Substitutions in a nanobody against a Rhizobiaceae histidine kinase

The target, which may be a single domain of the kinase: MERNADQNLPLAGARILVAEDEILIALDMENAFRDAGADIVGPCMTLEAALDAARSEPLSLAVLDIRLGDGTTEDVSDMLAERGIPFLFYSGQALPDVMERKCNGAVVVNKPATQQDLVGAVASMLAA

The starting nanobody: QVQLVESGGGLVQAGGSLRLSCAASGRINEDGVEGWFRQAPGKERESVAAIILPTGDIHYADSVKGRFTISRDNSKNTVYLQMNSLKPEDTAVYYCAANMPANGSMYMQKWYWGQGTQVTVSS

This is the structural model for those sequences.
């Protein structure tokens, strides 16, 4: 091969939590991040799983849907913030008022986004 | 260790049909997800269809709903993609994939990928 896969590893060494209950979206996201060099924690399809991972797993960053199952990822984002782990929201919905006040300035990527845009957003946050 | 081998690709005229097969060698984990992805020239790889193994729930990308059907034969450890009413836009390399929980963590997933099979739909 004349070209090396390392040129496409902007997320090498990162461990990324993915909290997403839409399976095809989760699969596409994981594929993109793994192709960019990341290890994936998840996908967590329930609030319980996402919170447990946010509490206990070593993480570089998290990508969260705003809603997961019957609730919001507010408690998940609270745990990540407490641990000093950066996160972004990937959602087709606006943040609820309470989360908007708490997470003012949080990165939100609106669904749908290209895989390149998601990888770029994550890479930018990891570099900051 | 799971190896996935796709077959059934080829050249077909628009409006035609193909059936892709993905045979798995090795142990299947019933807690995972199996599915099909595709990558057209100059495009990002995208999911096409998936089966959530614990529940049997099936999901399709909007672009293939009503035309493609994913199914699984547990006795043969094989997943299929029946592709009907094919369009030139369906031209791509099709990949079988399995995402299964990694040992020791309910959150870590291990991916297994086939090498891909070319599907070409001529107008």
């Amino acid at each position: 091969m004349e070209r090396n896969a390392d040129q496409n590893l902007p997320l090498a060494g990162a461990r990324i939590l993915v909290a997403e209950d839409e399976i095809l979206i989760a699969l596409d996201m994981e594929n993109a991040f793994r192709d960019a060099g990341a290890d994936i924690v998840g996908p967590c399809m329930t609030l319980e799983a996402a919170l447990d991972a946010a509490r206990s797993e070593p993480l570089s960053l998290a990508v969260l849907d705003i809603r997961l199952g019957d609730g919001t990822t507010e408690d998940v984002s609270d745990m990540l913030a407490e641990r000093g782990i950066p996160f972004l929201f990937y959602s087709g919905q606006a943040l609820p008022d309470v989360m908007e006040r708490k997470c003012n300035g949080a990165v939100v990527v609106n669904k749908p986004a290209t895989q390149q845009d998601l990888v770029g957003a994550v890479a930018s946050m990891l570099a900051a | 260790q799971v190896q996935l081998v796709e077959s059934g690709g080829g050249l077909v005229q628009a409006g035609g049909s193909l059936r892709l097969s993905c045979a798995a060698s090795g142990r299947i984990n019933e807690d995972g997800v199996e599915g099909w992805f595709r990558q057209a020239p100059g495009k990002e790889r995208e999911s096409v269809a998936a089966i959530i193994l614990p529940t049997g729930d099936i999901h399709y990308a909007d672009s293939v709903k009503g035309r493609f059907t994913i199914s699984r034969d547990n006795s043969k450890n094989t997943v299929y993609l029946q592709m009907n009413s094919l369009k030139p836009e369906d031209t791509a390399v099709y990949y079988c994939a399995a995402n299964m929980p990694a040992n020791g963590s309910m959150y870590m997933q291990k991916w297994y990928w086939g090498q891909g099979t070319q599907v070409t739909v001529s107008s």

Both chains are numbered sequentially, without an antibody numbering scheme. All structures and outcomes here were computed, and none was confirmed by experiment.

The site centered on a target helix carrying I23, L24, L27, D28, E30, N31 and R34, which met the nanobody's framework and CDR loops. CDR3 also reached the target's G42 loop and nearby D52, A53 and E57, while framework E44 and R45 bonded around target Q115. Each candidate was compared with the baseline, the best design up to that point.

1. Y107I replaced a CDR3 tyrosine that lay against target D52, A53 and E57, hydrogen-bonded to D52 and paired backbones with G42. The candidate ranked worse. Its placement was uncertain, but a short, branched side chain probably could not cover the same surface as the ring.

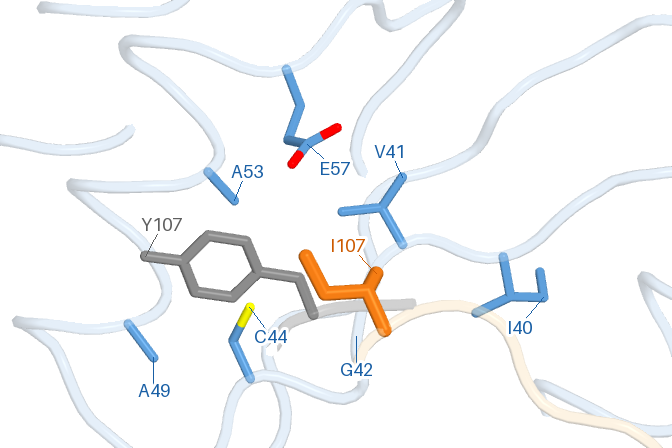
Y107I near target V41, G42, C44, A53 and E57, with the old side chain gray, the new one orange and target residues blue. Dashes in these pictures mark polar contacts in a single prediction; the text counts only contacts that most of the models share.

2. A50Y+I52V altered CDR2, where A50 grazed target L24 and L27 and I52 rested on target I23. The calculation strongly disfavored the pair and gave no reliable binding mode. Tyrosine may have crowded the helix, although valine's shorter reach could also have mattered.

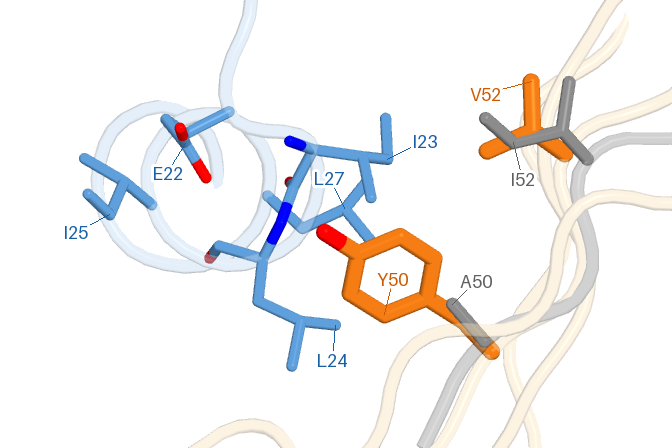
A50Y+I52V laid onto the baseline pose, near target I23, L24 and L27.

3. Q109S shortened a CDR3 glutamine that contacted target G42 and P43 and bonded through its backbone to R34. The change was predicted to be harmless, though no improvement. Serine only brushed target E30, R34 and G42, and nanobody V33 left target I23, suggesting that the lost contacts contributed little.

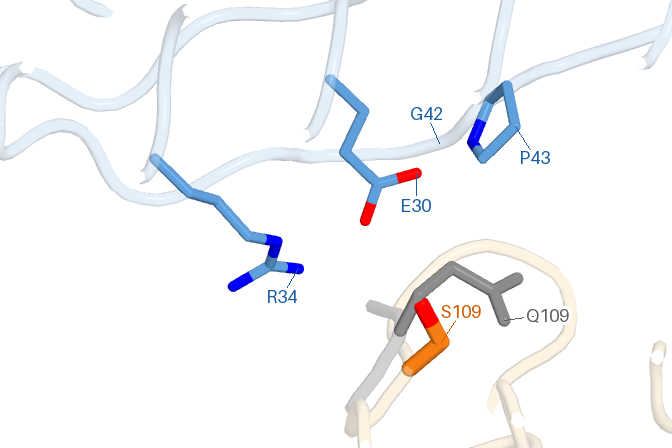
Q109S beside target E30, R34, G42 and P43.

4. A50G+S105N removed the methyl group near target L24 and L27 and changed a CDR3 serine with no stable target contact. This candidate ranked far worse. No dependable pose emerged; glycine might have loosened CDR2, but its effect could not be separated from the asparagine's.

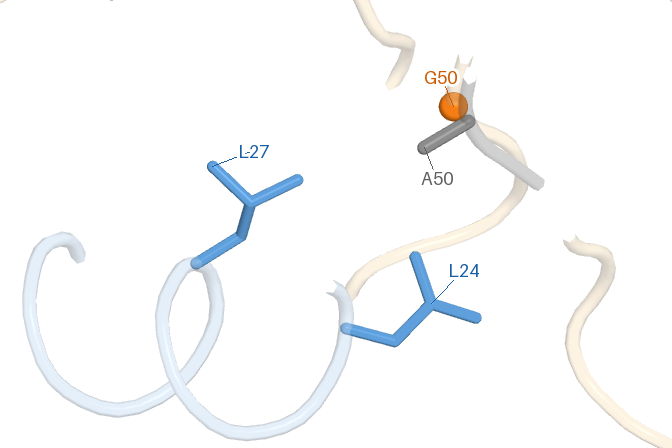
A50G near target L24 and L27.

5. I52S+Q109P changed the residues resting on target I23 and on the target's G42 and P43. Together they were predicted to destabilize the complex greatly, and its geometry was unresolved. Serine offers little hydrophobic surface and proline restricts the backbone, so either could have been responsible.

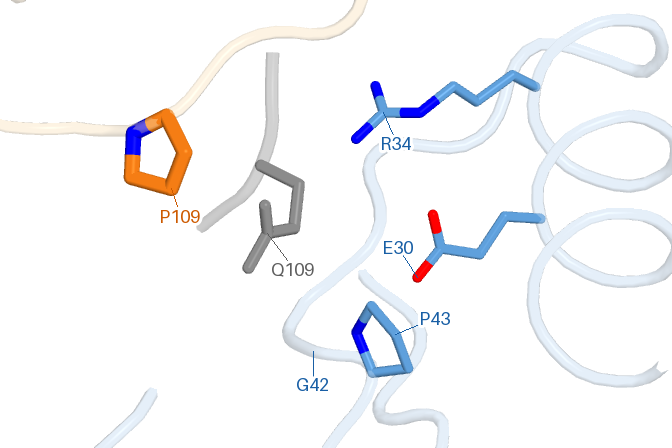
Q109P laid onto the baseline pose, near target E30, R34, G42 and P43.

6. A50L+Y107R enlarged the alanine beside target L24 and L27 and replaced the ring lying on target D52, A53 and E57. Predicted binding weakened sharply, with no trustworthy pose. Although arginine might seem suited to those acids, any attraction was perhaps outweighed by losing the ring or by crowding from leucine.

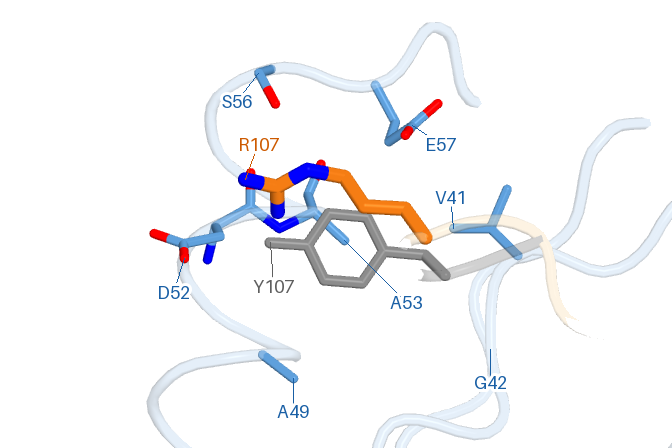
Y107R near target G42, D52, A53 and E57.

7. I52L+S105R changed the isoleucine on target I23 and the serine that lacked a steady partner. The ranking hardly moved. L52 touched target I23 and M45, and R105 formed a salt bridge with target E57, while nanobody E44 lost its bond to the target's Q115 backbone. Gains and losses may have canceled, and the baseline remained the starting design.

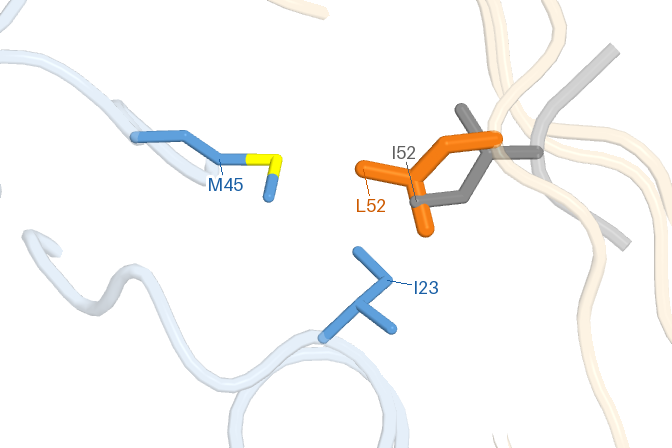
I52L beside target I23 and M45.

8. M108R replaced a CDR3 methionine that had only glancing contact with target R15 and I40. It was predicted to stabilize the complex greatly and became the baseline. R108 formed a salt bridge with target D39, despite the nearby positive charge of target R15. Elsewhere, nanobody V33 left target I23, and N99 lost its hydrogen bond to target E30. A polar residue plausibly suited this charged patch better than methionine.

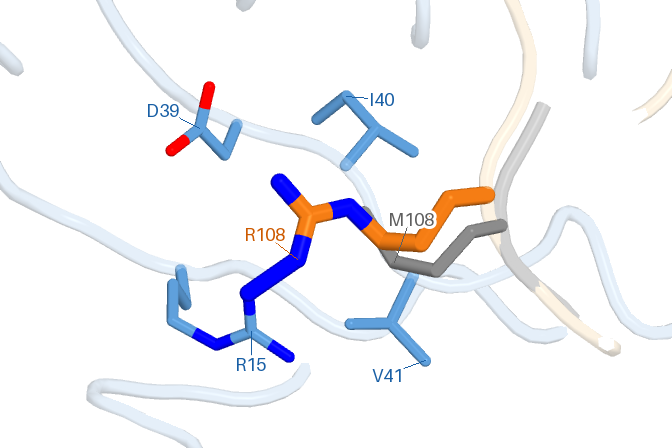
M108R beside target R15, D39, I40 and V41.

9. Y107H+R108S changed the tyrosine, which now also covered target V41 and C44, and the arginine paired with target D39. The calculation disfavored this candidate. H107 kept only a hydrogen bond to target E57, and S108 had no lasting contact, though nanobody N99 regained its bond to target E30. The smaller, more polar ring may have seated poorly, but the salt bridge vanished too.

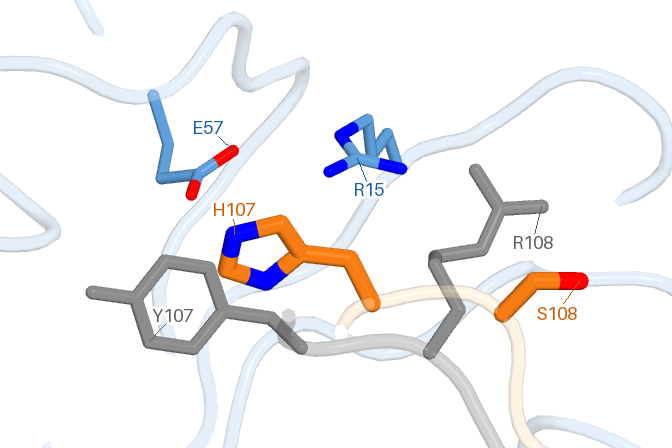
Y107H+R108S with the baseline nanobody laid onto the new pose, near target R15 and E57.

10. I52F introduced a ring at a CDR2 position that had no consistent target contact in this baseline. The result ranked far worse. F52 reached target I23 and M45, and nanobody V33 and N99 recovered their contacts, but Y107 lost its bond to target D52. These changes did not explain so large a drop; the bulky ring may have shifted the fit.

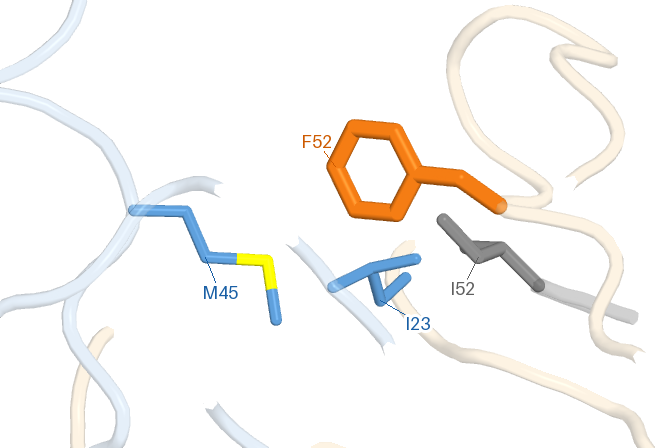
I52F beside target I23 and M45.

11. Y107I+Q109S replaced the tyrosine spanning target V41 to E57 and the glutamine whose backbone bonded to target R34. The pair was predicted to be very harmful. I107 retained target V41, C44 and the G42 backbone bond but lost D52, A53 and E57, while S109 made only faint contacts. Nanobody R108 also lost its salt bridge, although N99 bonded to target E30 again. Given the earlier single substitutions, isoleucine was the likelier cause.

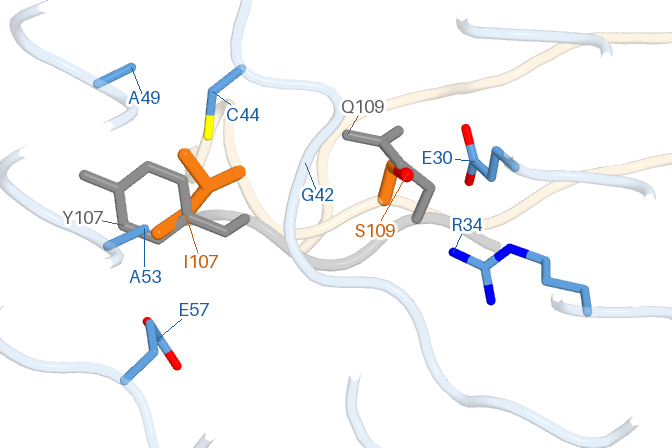
Y107I+Q109S near target E30, R34, G42, C44, A53 and E57.

12. Y107F removed the hydroxyl from the tyrosine that hydrogen-bonded to target D52. Predicted binding was essentially unchanged, and tyrosine stayed in the baseline. Phenylalanine lost that bond but preserved the packing and the backbone pairing with target G42, implying that the ring mattered more than its hydroxyl.

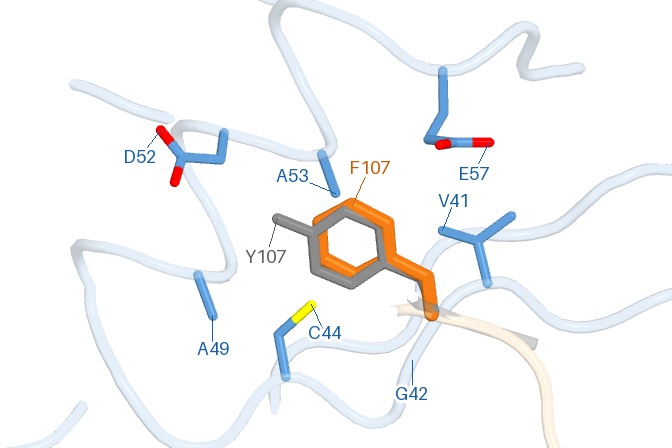
Y107F among target V41, G42, C44, D52, A53 and E57.

13. H59G+Y107V removed a CDR2 histidine lying on target I23 and L24 and shrank the ring over target V41, C44 and A53. The calculation went heavily against this combination. G59 barely reached its former partners, and V107 just skimmed target V41, G42 and E57. Losing packing at two separate patches probably explained the decline.

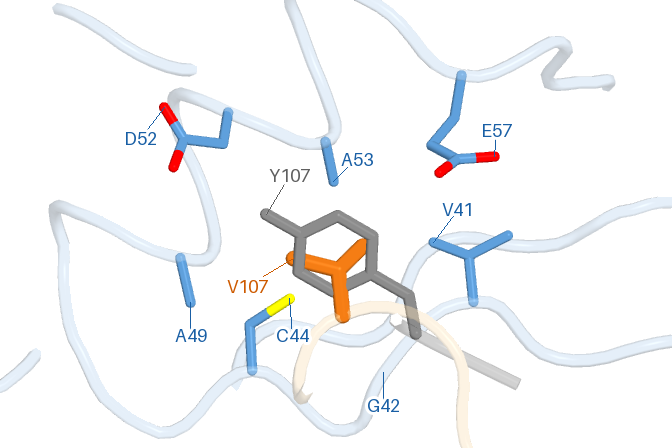
Y107V near target V41, G42, C44, D52, A53 and E57.

14. N99R+Q109A changed two CDR3 residues: an asparagine that now only grazed target L27 and E30, and the glutamine with a backbone bond to target R34. The pair was predicted to strengthen binding and joined M108R in the baseline. R99 formed a salt bridge with target E30 and a hydrogen bond to the G42 backbone. A109 touched the target only lightly, and nanobody Y107 stopped packing against target D52 while keeping its hydrogen bond. Arginine's new bonds offered a plausible explanation, but neither substitution was tested alone.

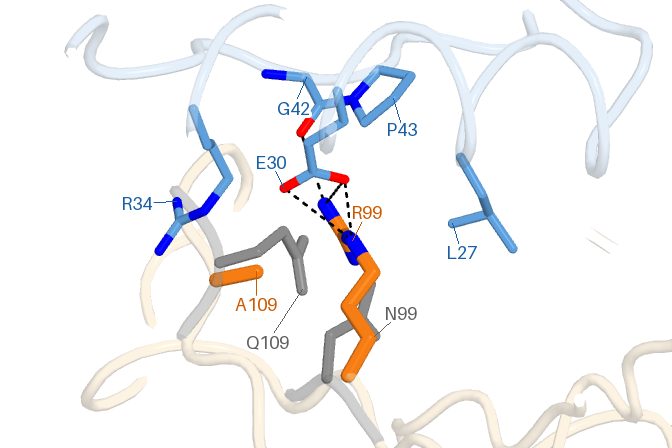
N99R+Q109A near target L27, E30, R34, G42 and P43.

15. R108S removed the arginine that leaned on target D39, formed a salt bridge with it and sat close to target R15. The candidate ranked about level with the baseline, which kept arginine. Serine merely brushed target I40, so the bridge appeared dispensable here. The earlier gain may have come partly from removing methionine, or nanobody R99 may have reduced the need for this bridge.

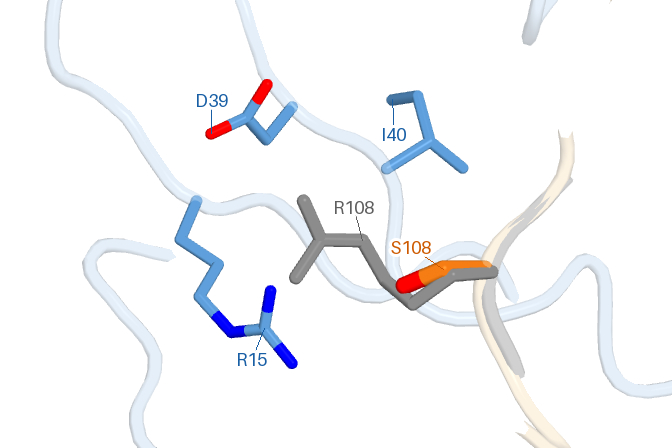
R108S near target R15, D39 and I40.

16. A109Q+W111R restored glutamine where alanine grazed target E30 and R34, and replaced a CDR3 tryptophan that covered target L27, E30, N31 and R34 and hydrogen-bonded to E30. The complex was predicted to be destabilized. Q109 made only light contacts, while R111 bonded to target N31 and lay against the like-charged R34. Nanobody R99 gained contact with target L27 but lost its G42 bond. Trading a broad ring for a repelling charge probably hurt, though glutamine may have contributed.

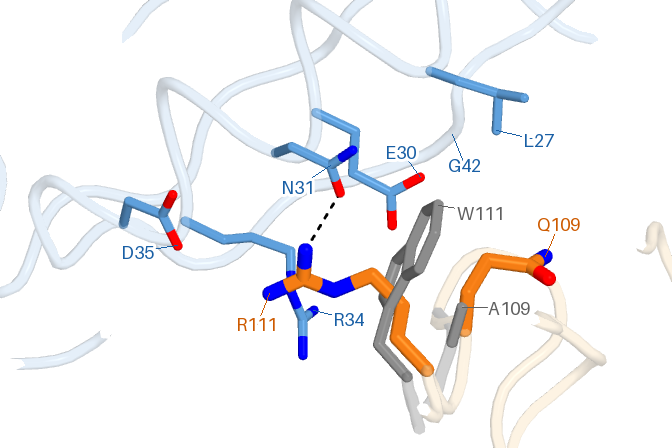
A109Q+W111R near target L27, E30, N31, R34 and G42.

17. R99E+Y107D placed acids where arginine had bonded to target E30 and G42 and tyrosine had reached target D52 and E57. This candidate ranked far worse. Neither acid held a steady contact, and nanobody W111 lost target E30 and N31. Repulsion from the acidic surface likely compounded the loss of the ring.

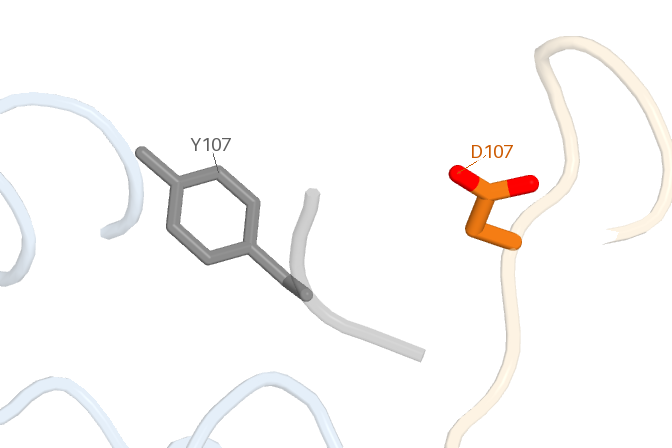
Y107D with the baseline nanobody laid onto the new pose, and no target residue close enough to be drawn.

The best design was candidate 14, carrying N99R+M108R+Q109A. It ranked far better than the starting nanobody and had a confidently predicted interface.

Its sequence: QVQLVESGGGLVQAGGSLRLSCAASGRINEDGVEGWFRQAPGKERESVAAIILPTGDIHYADSVKGRFTISRDNSKNTVYLQMNSLKPEDTAVYYCAARMPANGSMYRAKWYWGQGTQVTVSS

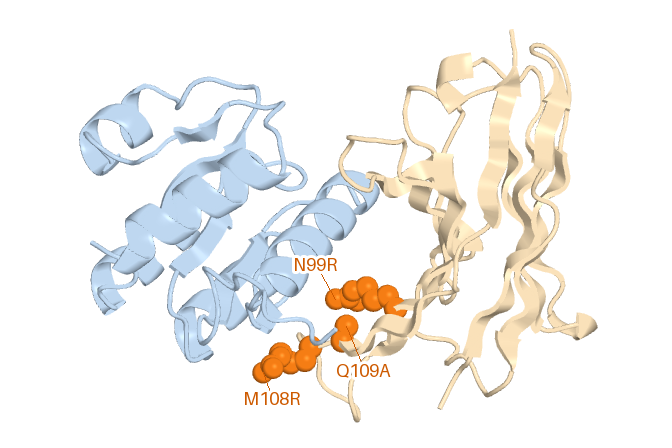
The final complex, with the target pale blue, the nanobody pale orange and the side chains of N99R+M108R+Q109A as orange spheres.

Against this target, the predictions favored a CDR3 combining aromatic packing with polar contacts. Nanobody position 107 called for tyrosine or phenylalanine over target V41, C44 and A53, with its backbone paired to G42. Tryptophan at 111 suited the helix face, and arginine at 99 complemented target E30, although both were assessed only through paired substitutions. Position 108 did better with arginine than methionine and later tolerated serine, while 109 accepted small side chains.

Outside CDR3, the modeled interface relied on I52 and H59 against the target's hydrophobic I23 and L24 patch. The framework residues were never varied: S47 bonded to target L24 and D28, R45 to D35 and Q115, and E44 to the Q115 and Q116 backbone, while W113 rested on N31. The calculations argued against shrinking the ring at 107 or placing phenylalanine at 52. With less certainty, they also discouraged changing A50, stripping the side chains at 52 or 59, proline at 109, a positive charge at 111 beside target R34, and acids facing target E30, D52 and E57.